# Reading the interface between a minibinder and a YdhG-like protein

The starting design is an 85-residue minibinder with three helices. It lays its first helix across the target, a YdhG-like domain-containing protein from Microbacteriaceae, with further contacts from helix 2, the following loop and helix 3.

Target sequence: MTTETVDAYIDAAPPEVATVLRRLRETIHDALPEAGETVSYHMPTVTLSDGRRLTYYAGWKNHVALYAVYPLGGDLEEEVAPYRSGKDTLAFPLTKPVPYDLIARVLPRLVELHGARHP

Starting design: SNNYKYASEDEIEKAKVIIASELDELEDLLEEAPPSIRARIERLISALEKSKVPENEEEIKKFRKLLKKVKKEIKELKKILKAMQ

Computed backbone of the complex, before any changes:
Amino acid sequence: MTTETVDAYIDAAPPEVATVLRRLRETIHDALPEAGETVSYHMPTVTLSDGRRLTYYAGWKNHVALYAVYPLGGDLEEEVAPYRSGKDTLAFPLTKPVPYDLIARVLPRLVELHGARHP
Amino acid sequence: SNNYKYASEDEIEKAKVIIASELDELEDLLEEAPPSIRARIERLISALEKSKVPENEEEIKKFRKLLKKVKKEIKELKKILKAMQ
């Protein structure tokens, strides 16, 4: 059985997209050292230690995106507002610097909010 | 043009956004679900996970039909769980 992996997903992307995806993946796991990863519906998926899905990411021709990014509240929501796309998506155009330090702060907040919903 | 029209990147991304949302809702329902309806929720999750990325308009049509079915099922499951409270 061929198992989709995050490595295979990134390796199939165009080089400029793959570079950003590798940095994003690194940023995520540096911010969340206990997180796992899998592929859900053909998307890289960040998982909690119990296997629950936290967030998904994908690369596109002209941007990368994080999905399932529910409202963050407070100043952090104001900081991500320029990247909001639709309801629960953050989109980062490849024509601009990707704000890896901001993303690194989003991830622990997602874990915190996930914990509040699943006490 | 031919009988097959390729799916746009925008259409595929919109589909992935919906999938992520429906998977999240189904996992939340699974945590609340009594054993009598767990298998039903798990089958919906499996159906979403097994669906392929649509590559043409025919596959987008089938995919949208699946997403509509799952959305309808989520609404029904929410009613059932609320009635049990």

The early turns of helix 1 meet an aromatic patch around target W60 and Y67. Its later, acidic turns face target R52, R53 and H118. To one side, the binder's loop and nearby helical residues gather around target Y41 and H42.

The structures here are computed, and each substitution's effect is inferred from a model's assessment of the interface, not measured. Each mutant is built on and compared with the baseline, the best design so far.

## 1. L23Y

Q: Binder L23, in helix 1, only grazes target R53 and Y56. What does tyrosine do here?

A: The mutant is predicted to bind more weakly. Y23 rests against target R53, but binder E27 loses its salt bridges to R52 and R53, and binder K16 no longer packs against target Y41. The larger ring probably disturbs the surrounding fit.

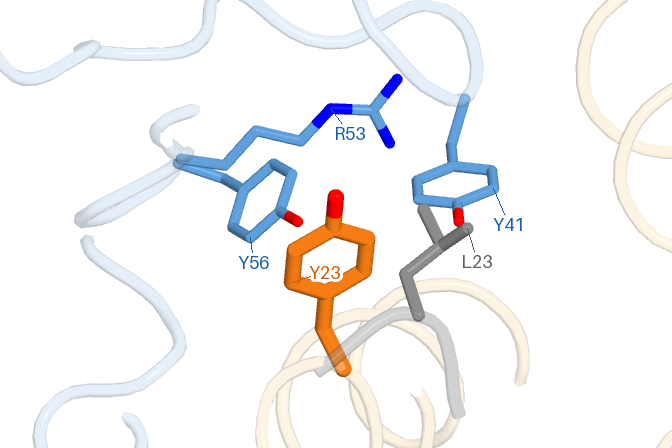
L23Y beside target Y41, R53 and Y56, with the old side chain gray, the new one orange and target residues blue. Each close-up shows one of several predicted models, with close polar atoms joined by dashes; the description keeps to bonds found in a majority of the models.

## 2. V53L

Q: Binder V53, in the loop, leans on target H42. How does leucine compare?

A: It is expected to make a weaker binder. L53 still meets H42, so the contacts do not explain the difference.

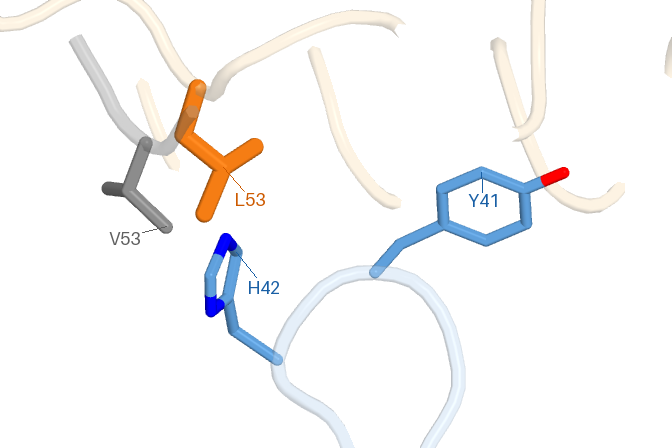
V53L with target Y41 and H42.

## 3. E9D

Q: Binder E9, early in helix 1, lies against target W60 and hydrogen-bonds to the backbone of target K61. What happens with a shorter acid?

A: Predicted binding is essentially unchanged, and the baseline keeps E9. D9 retains the W60 contact without the hydrogen bond, suggesting that this bond contributes little.

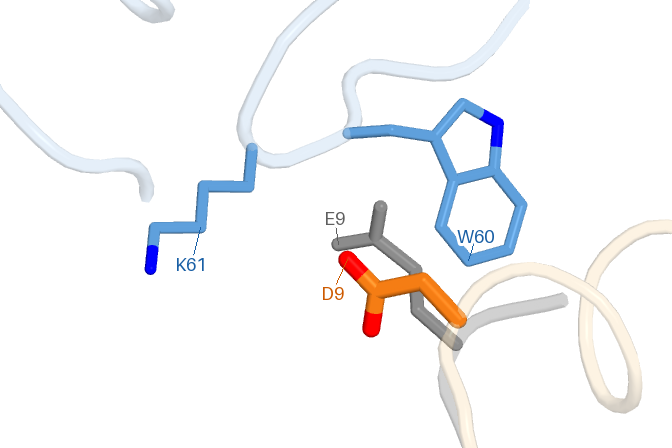
E9D with target W60 and K61.

## 4. E9R

Q: What if the same glutamate, beside target W60 and K61, becomes arginine?

A: By the model, the mutant is far less likely to bind, and it has no reliable placement on the target. Since aspartate is tolerated, the trouble may be arginine's bulk or its positive charge near K61.

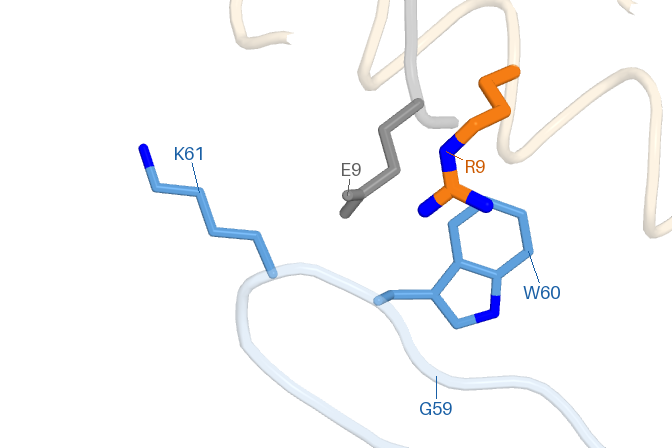
E9R laid onto the earlier design's pose, near target G59, W60 and K61.

## 5. D24S

Q: Binder D24, in helix 1, hydrogen-bonds to target Y70. How does serine fare?

A: The substitution is computed to be favorable, and D24S joins the baseline. S24 keeps the bond to Y70. A small, neutral hydroxyl may cost less to shield from water than a carboxylate, though the contacts alone show no reason for the gain.

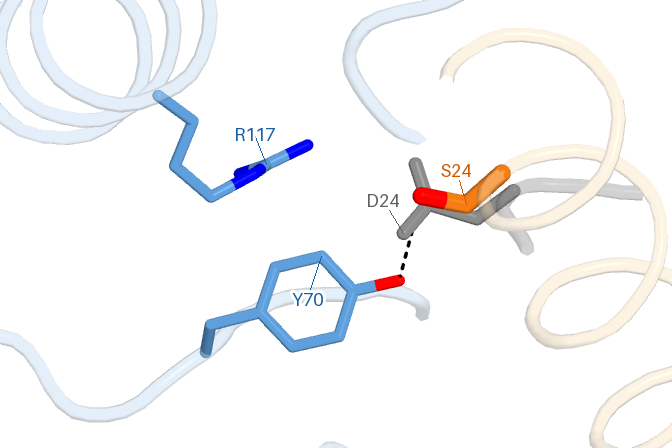
D24S with target Y70 and R117.

## 6. E31R

Q: Binder E31, late in helix 1, forms a salt bridge with target R52 and touches H118, but also lies near the target's acidic D50. What does reversing its charge do?

A: Weaker binding is predicted. R31 hydrogen-bonds to the backbone of target H118 and P119, but puts a positive charge beside R52. Trading attraction for repulsion there probably outweighs the new bonds.

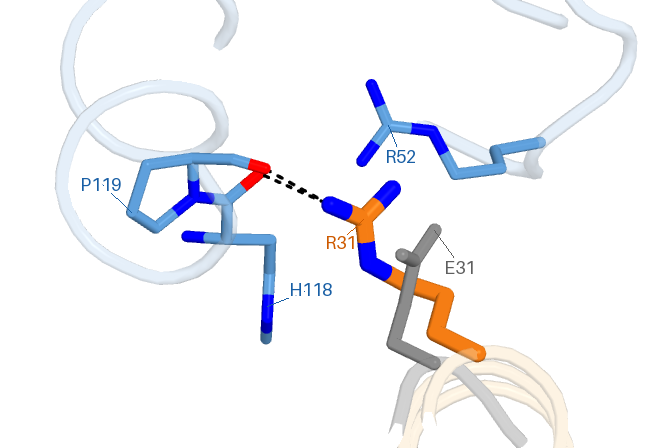
E31R with target R52, H118 and P119.

## 7. I19L+L23D+I45E

Q: In binder helix 1, I19 rests on target Y41 and L23 brushes R53 and Y56. Binder I45, in helix 2, just reaches R53. What follows from I19L+L23D+I45E?

A: This is expected to be a much weaker binder. L19 still meets Y41, and E45 stays marginal. D23 hydrogen-bonds to Y41 and Y56 and forms a salt bridge with R53, while binder E27 loses its own bridge to that arginine. The acids may compete for R53, but no single substitution can be blamed.

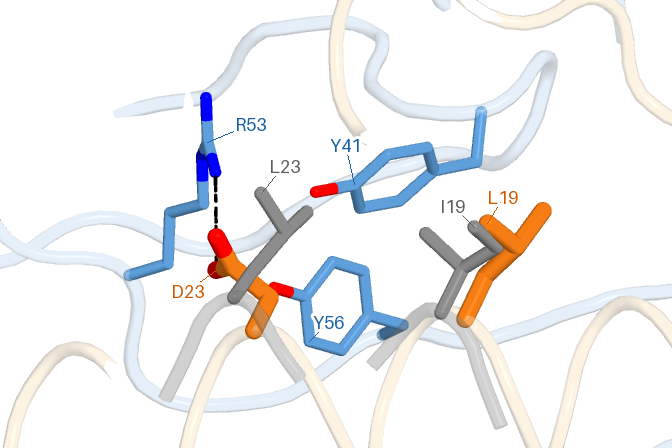
L23D and I19L with target Y41, R53 and Y56.

## 8. E9D+P54A

Q: Binder E9 contacts target W60 and K61, while loop residue P54 skims target Y41. How does E9D+P54A behave?

A: The pair is computed to be strongly unfavorable. D9 stays against W60, and A54 has no lasting target contact. E9D alone makes little difference in the starting design, so suspicion falls on P54A. Proline's rigid backbone may help shape the loop.

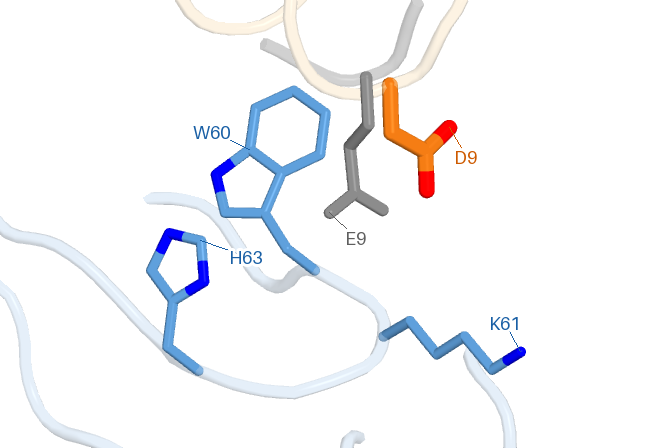
E9D with target W60, K61 and H63.

## 9. E9D+A15H+L23Q

Q: Along binder helix 1, E9 meets target W60 and K61, A15 grazes Y41, and L23 lightly touches R53 and Y56. What is the effect of E9D+A15H+L23Q?

A: The mutant is predicted to bind far more weakly. D9 keeps W60, H15 finds no consistent partner, and Q23 lies against Y41 and R53, hydrogen-bonding to Y41. These contacts do not account for the loss, although replacing L23 with a more polar residue again accompanies a decline.

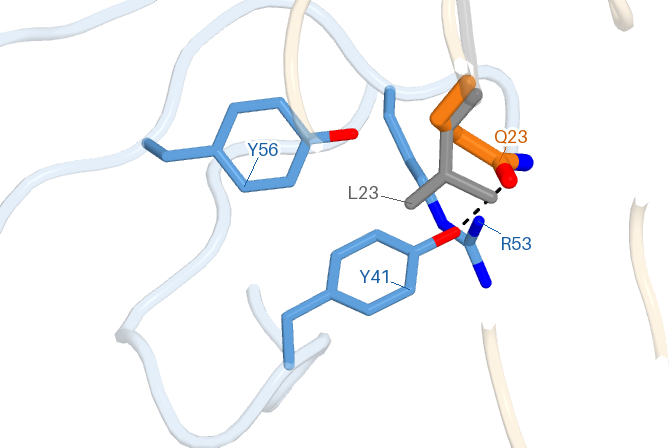
L23Q with target Y41, R53 and Y56.

## 10. K16T+V17K+E49K

Q: In binder helix 1, K16 nestles among target Y41, M43 and W60 and hydrogen-bonds to the H42 backbone, while V17 touches Y67. Binder E49, in helix 2, forms a salt bridge with target R53. What does K16T+V17K+E49K do?

A: Binding becomes much less likely, by the model, and no dependable complex emerges. Threonine may be too short to replace K16, and the new lysines bring positive charge to a nonpolar contact and to the vicinity of R53. Their separate effects are unknown.

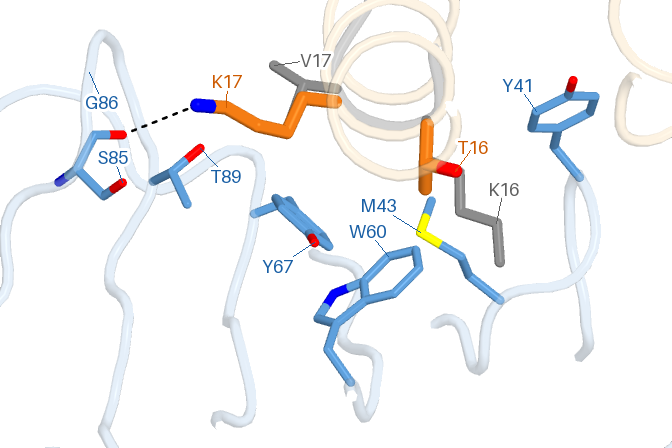
K16T and V17K with target residues including Y41, M43, W60 and Y67.

## 11. E27V

Q: Binder E27, in helix 1, forms a salt bridge with target R53 and hydrogen-bonds to its backbone, while its own backbone bonds to target R52. How does valine do here?

A: A far weaker binder is expected, and the model cannot place it with confidence. Valine offers neither charge nor side-chain hydrogen bonds, so this single substitution suggests that the polar pairing with R53 anchors the helix.

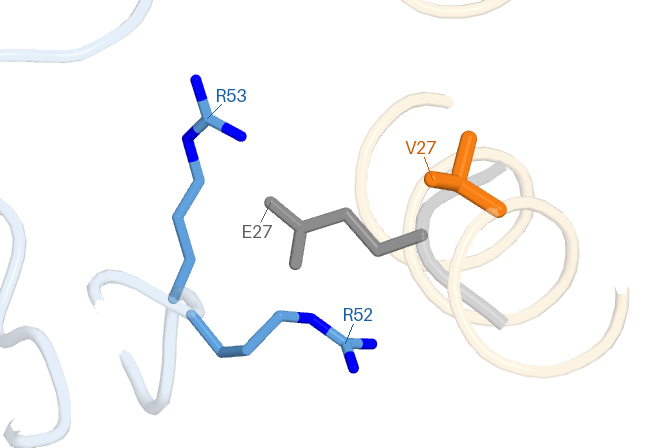
E27V laid onto the earlier design's pose, beside target R52 and R53.

## 12. E49R+F63I

Q: Binder E49 pairs with target R53, and F63, in helix 3, has only a glancing contact with target Y41. What comes of E49R+F63I?

A: The combination is computed to be highly unfavorable, and its bound arrangement is uncertain. Repulsion between binder R49 and target R53 is a plausible cause, though neither substitution is tested alone.

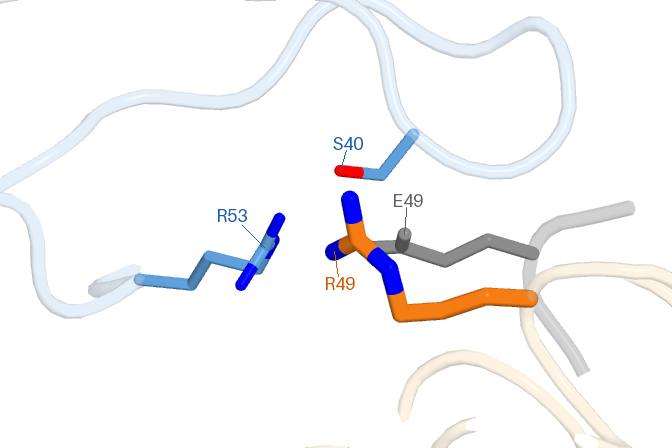
E49R with target S40 and R53.

## 13. K16P+K52Y+P54A

Q: Binder K16 contacts target Y41, H42, M43 and W60. In the binder's loop, the K52 backbone hydrogen-bonds to Y41, which P54 also brushes. How does K16P+K52Y+P54A fare?

A: Much weaker binding is predicted, with no trustworthy structure of the complex. Proline at 16 would remove a long packing side chain and could distort helix 1. The loop substitutions may add to the damage.

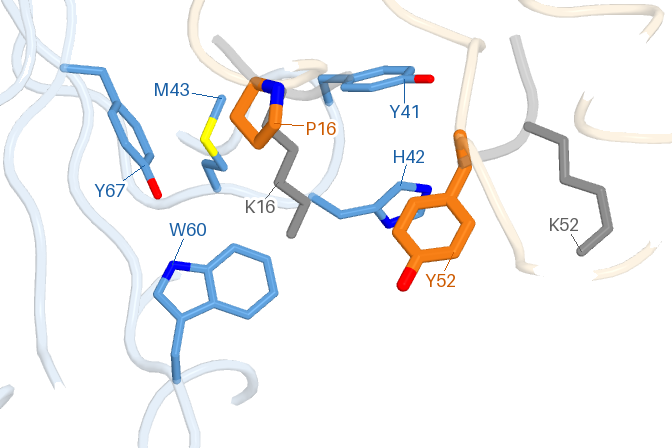
K16P and K52Y laid onto the earlier design's pose, with target Y41, H42, M43, W60 and Y67.

## 14. E27S+K52Y+P54L

Q: Binder E27 engages target R52 and R53, while K52 bonds through its backbone to target Y41 and P54 grazes that tyrosine. What happens with E27S+K52Y+P54L?

A: The model finds this mutant far less likely to bind. S27 hydrogen-bonds to target Y41 and Y56, Y52 leans on H42, and L54 makes no persistent contact. The binder-to-target links from S24 to Y70 (hydrogen bond), D28 to H118 (packing) and E31 to R52 (salt bridge) disappear. The binder seems to shift, perhaps because position 27 no longer holds R53.

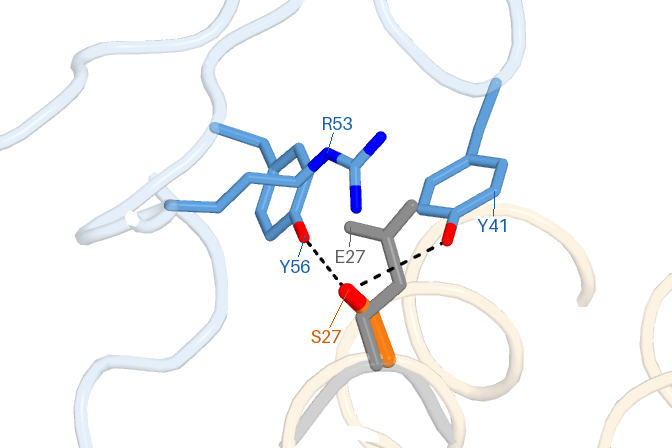
E27S with target Y41, R53 and Y56, the old binder laid onto the new pose.

## 15. E13Y+E49A

Q: Binder E13, in helix 1, hydrogen-bonds to target W60, H63 and Y67, and E49 pairs with target R53. What does E13Y+E49A do?

A: It is expected to give a much weaker binder, whose position on the target is unresolved. Tyrosine probably cannot reproduce the carboxylate's hydrogen-bond network, although E49A may also contribute.

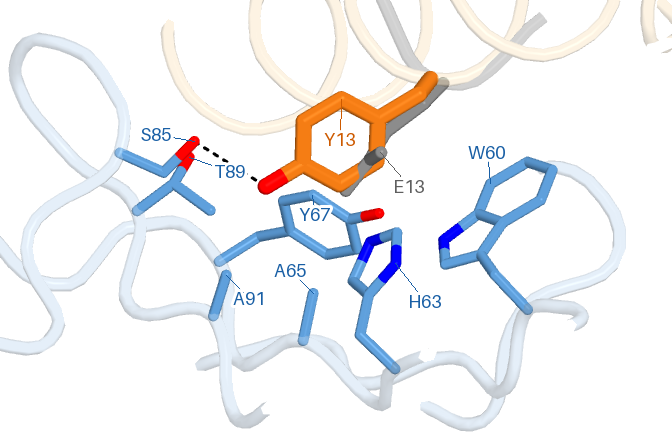
E13Y with target residues including W60, H63 and Y67.

## 16. S51A+F63I

Q: Binder S51, in the loop, and F63, in helix 3, each make only light contact with target Y41. What is the effect of S51A+F63I?

A: The mutant is predicted to bind more tightly, and both substitutions join D24S in the baseline. I63 settles against Y41, while A51 skims Y41 and H42. A closer nonpolar fit around Y41 may explain the gain, but the credit belongs to the pair. The result also points toward E49R as the problem in mutant 12.

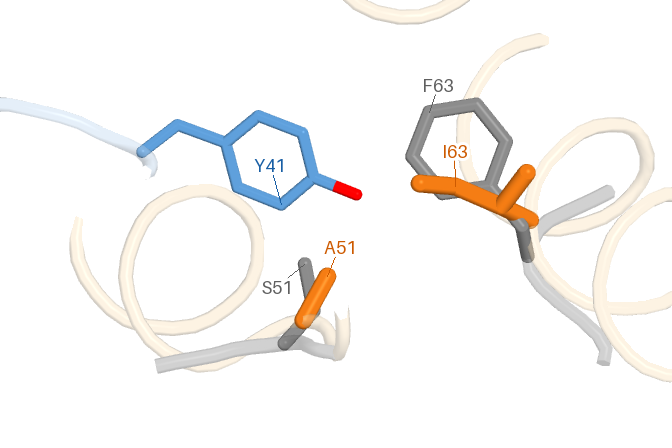
S51A and F63I with target Y41.

## 17. I12V+E27D+E49Q

Q: Binder I12, in helix 1, rests on target W60, while E27 and E49 both form salt bridges with target R53. How does I12V+E27D+E49Q compare?

A: The set is computed to be favorable and is carried forward. V12 keeps W60, and D27 preserves the R53 salt bridge and backbone bond while also lying against R52. Q49 gives up its bridge, instead touching target S40 and bonding to the Y41 backbone. Binder S24 and the A20 backbone gain hydrogen bonds to target Y56, and L23 closes against R53. Helix 1 may sit more snugly, though the substitutions' individual roles cannot be separated.

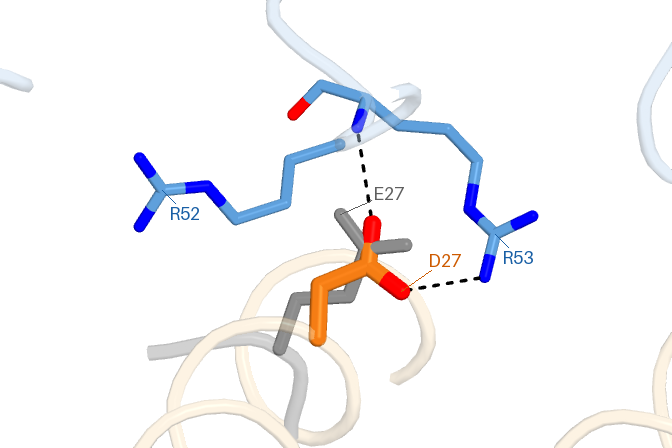
E27D with target R52 and R53.

## What this target wants from a binder

The best design is mutant 17, which carries I12V+D24S+E27D+E49Q+S51A+F63I. It is expected to be a far stronger binder than the starting design, and its interface is modelled with confidence.

Final design: SNNYKYASEDEVEKAKVIIASELSELDDLLEEAPPSIRARIERLISALQKAKVPENEEEIKKIRKLLKKVKKEIKELKKILKAMQ

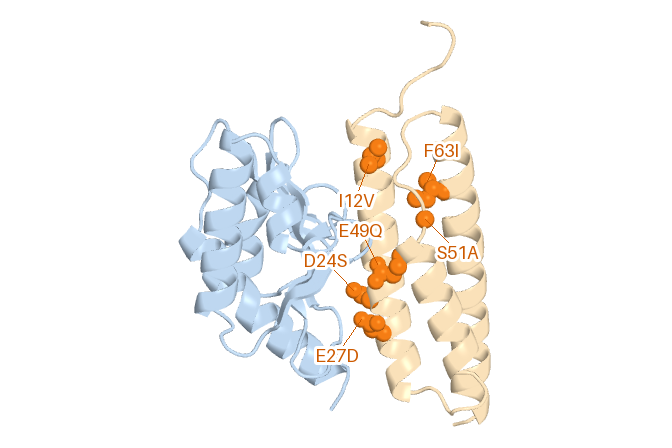
The whole final complex, with the target pale blue, the binder pale orange and side chains that differ from the start as orange spheres.

The predictions favor acids on helix 1 opposite the target's arginines: aspartate or glutamate at binder position 27 for R53, and glutamate at 31 for R52. Nearby, they favor a small, neutral serine at 24 and leucine at 23, both meeting target Y56 in the final design.

At the aromatic patch, they favor an acid at binder position 9, a branched nonpolar residue at 12, the hydrogen-bonding E13 and the long K16. Around target Y41 and H42, the preferred binder has Q49, A51, V53, P54 and I63. Apart from positions 9 and 53, the evidence in these two regions comes from combined substitutions.

The predictions argue against positive charge at binder positions 9 and 31, and probably 49, and against removing the acid at 27 or enlarging V53 to leucine. More polar residues at 23 and replacements of P54 appear only in mutants predicted to bind more weakly, so even a position with little target contact deserves care.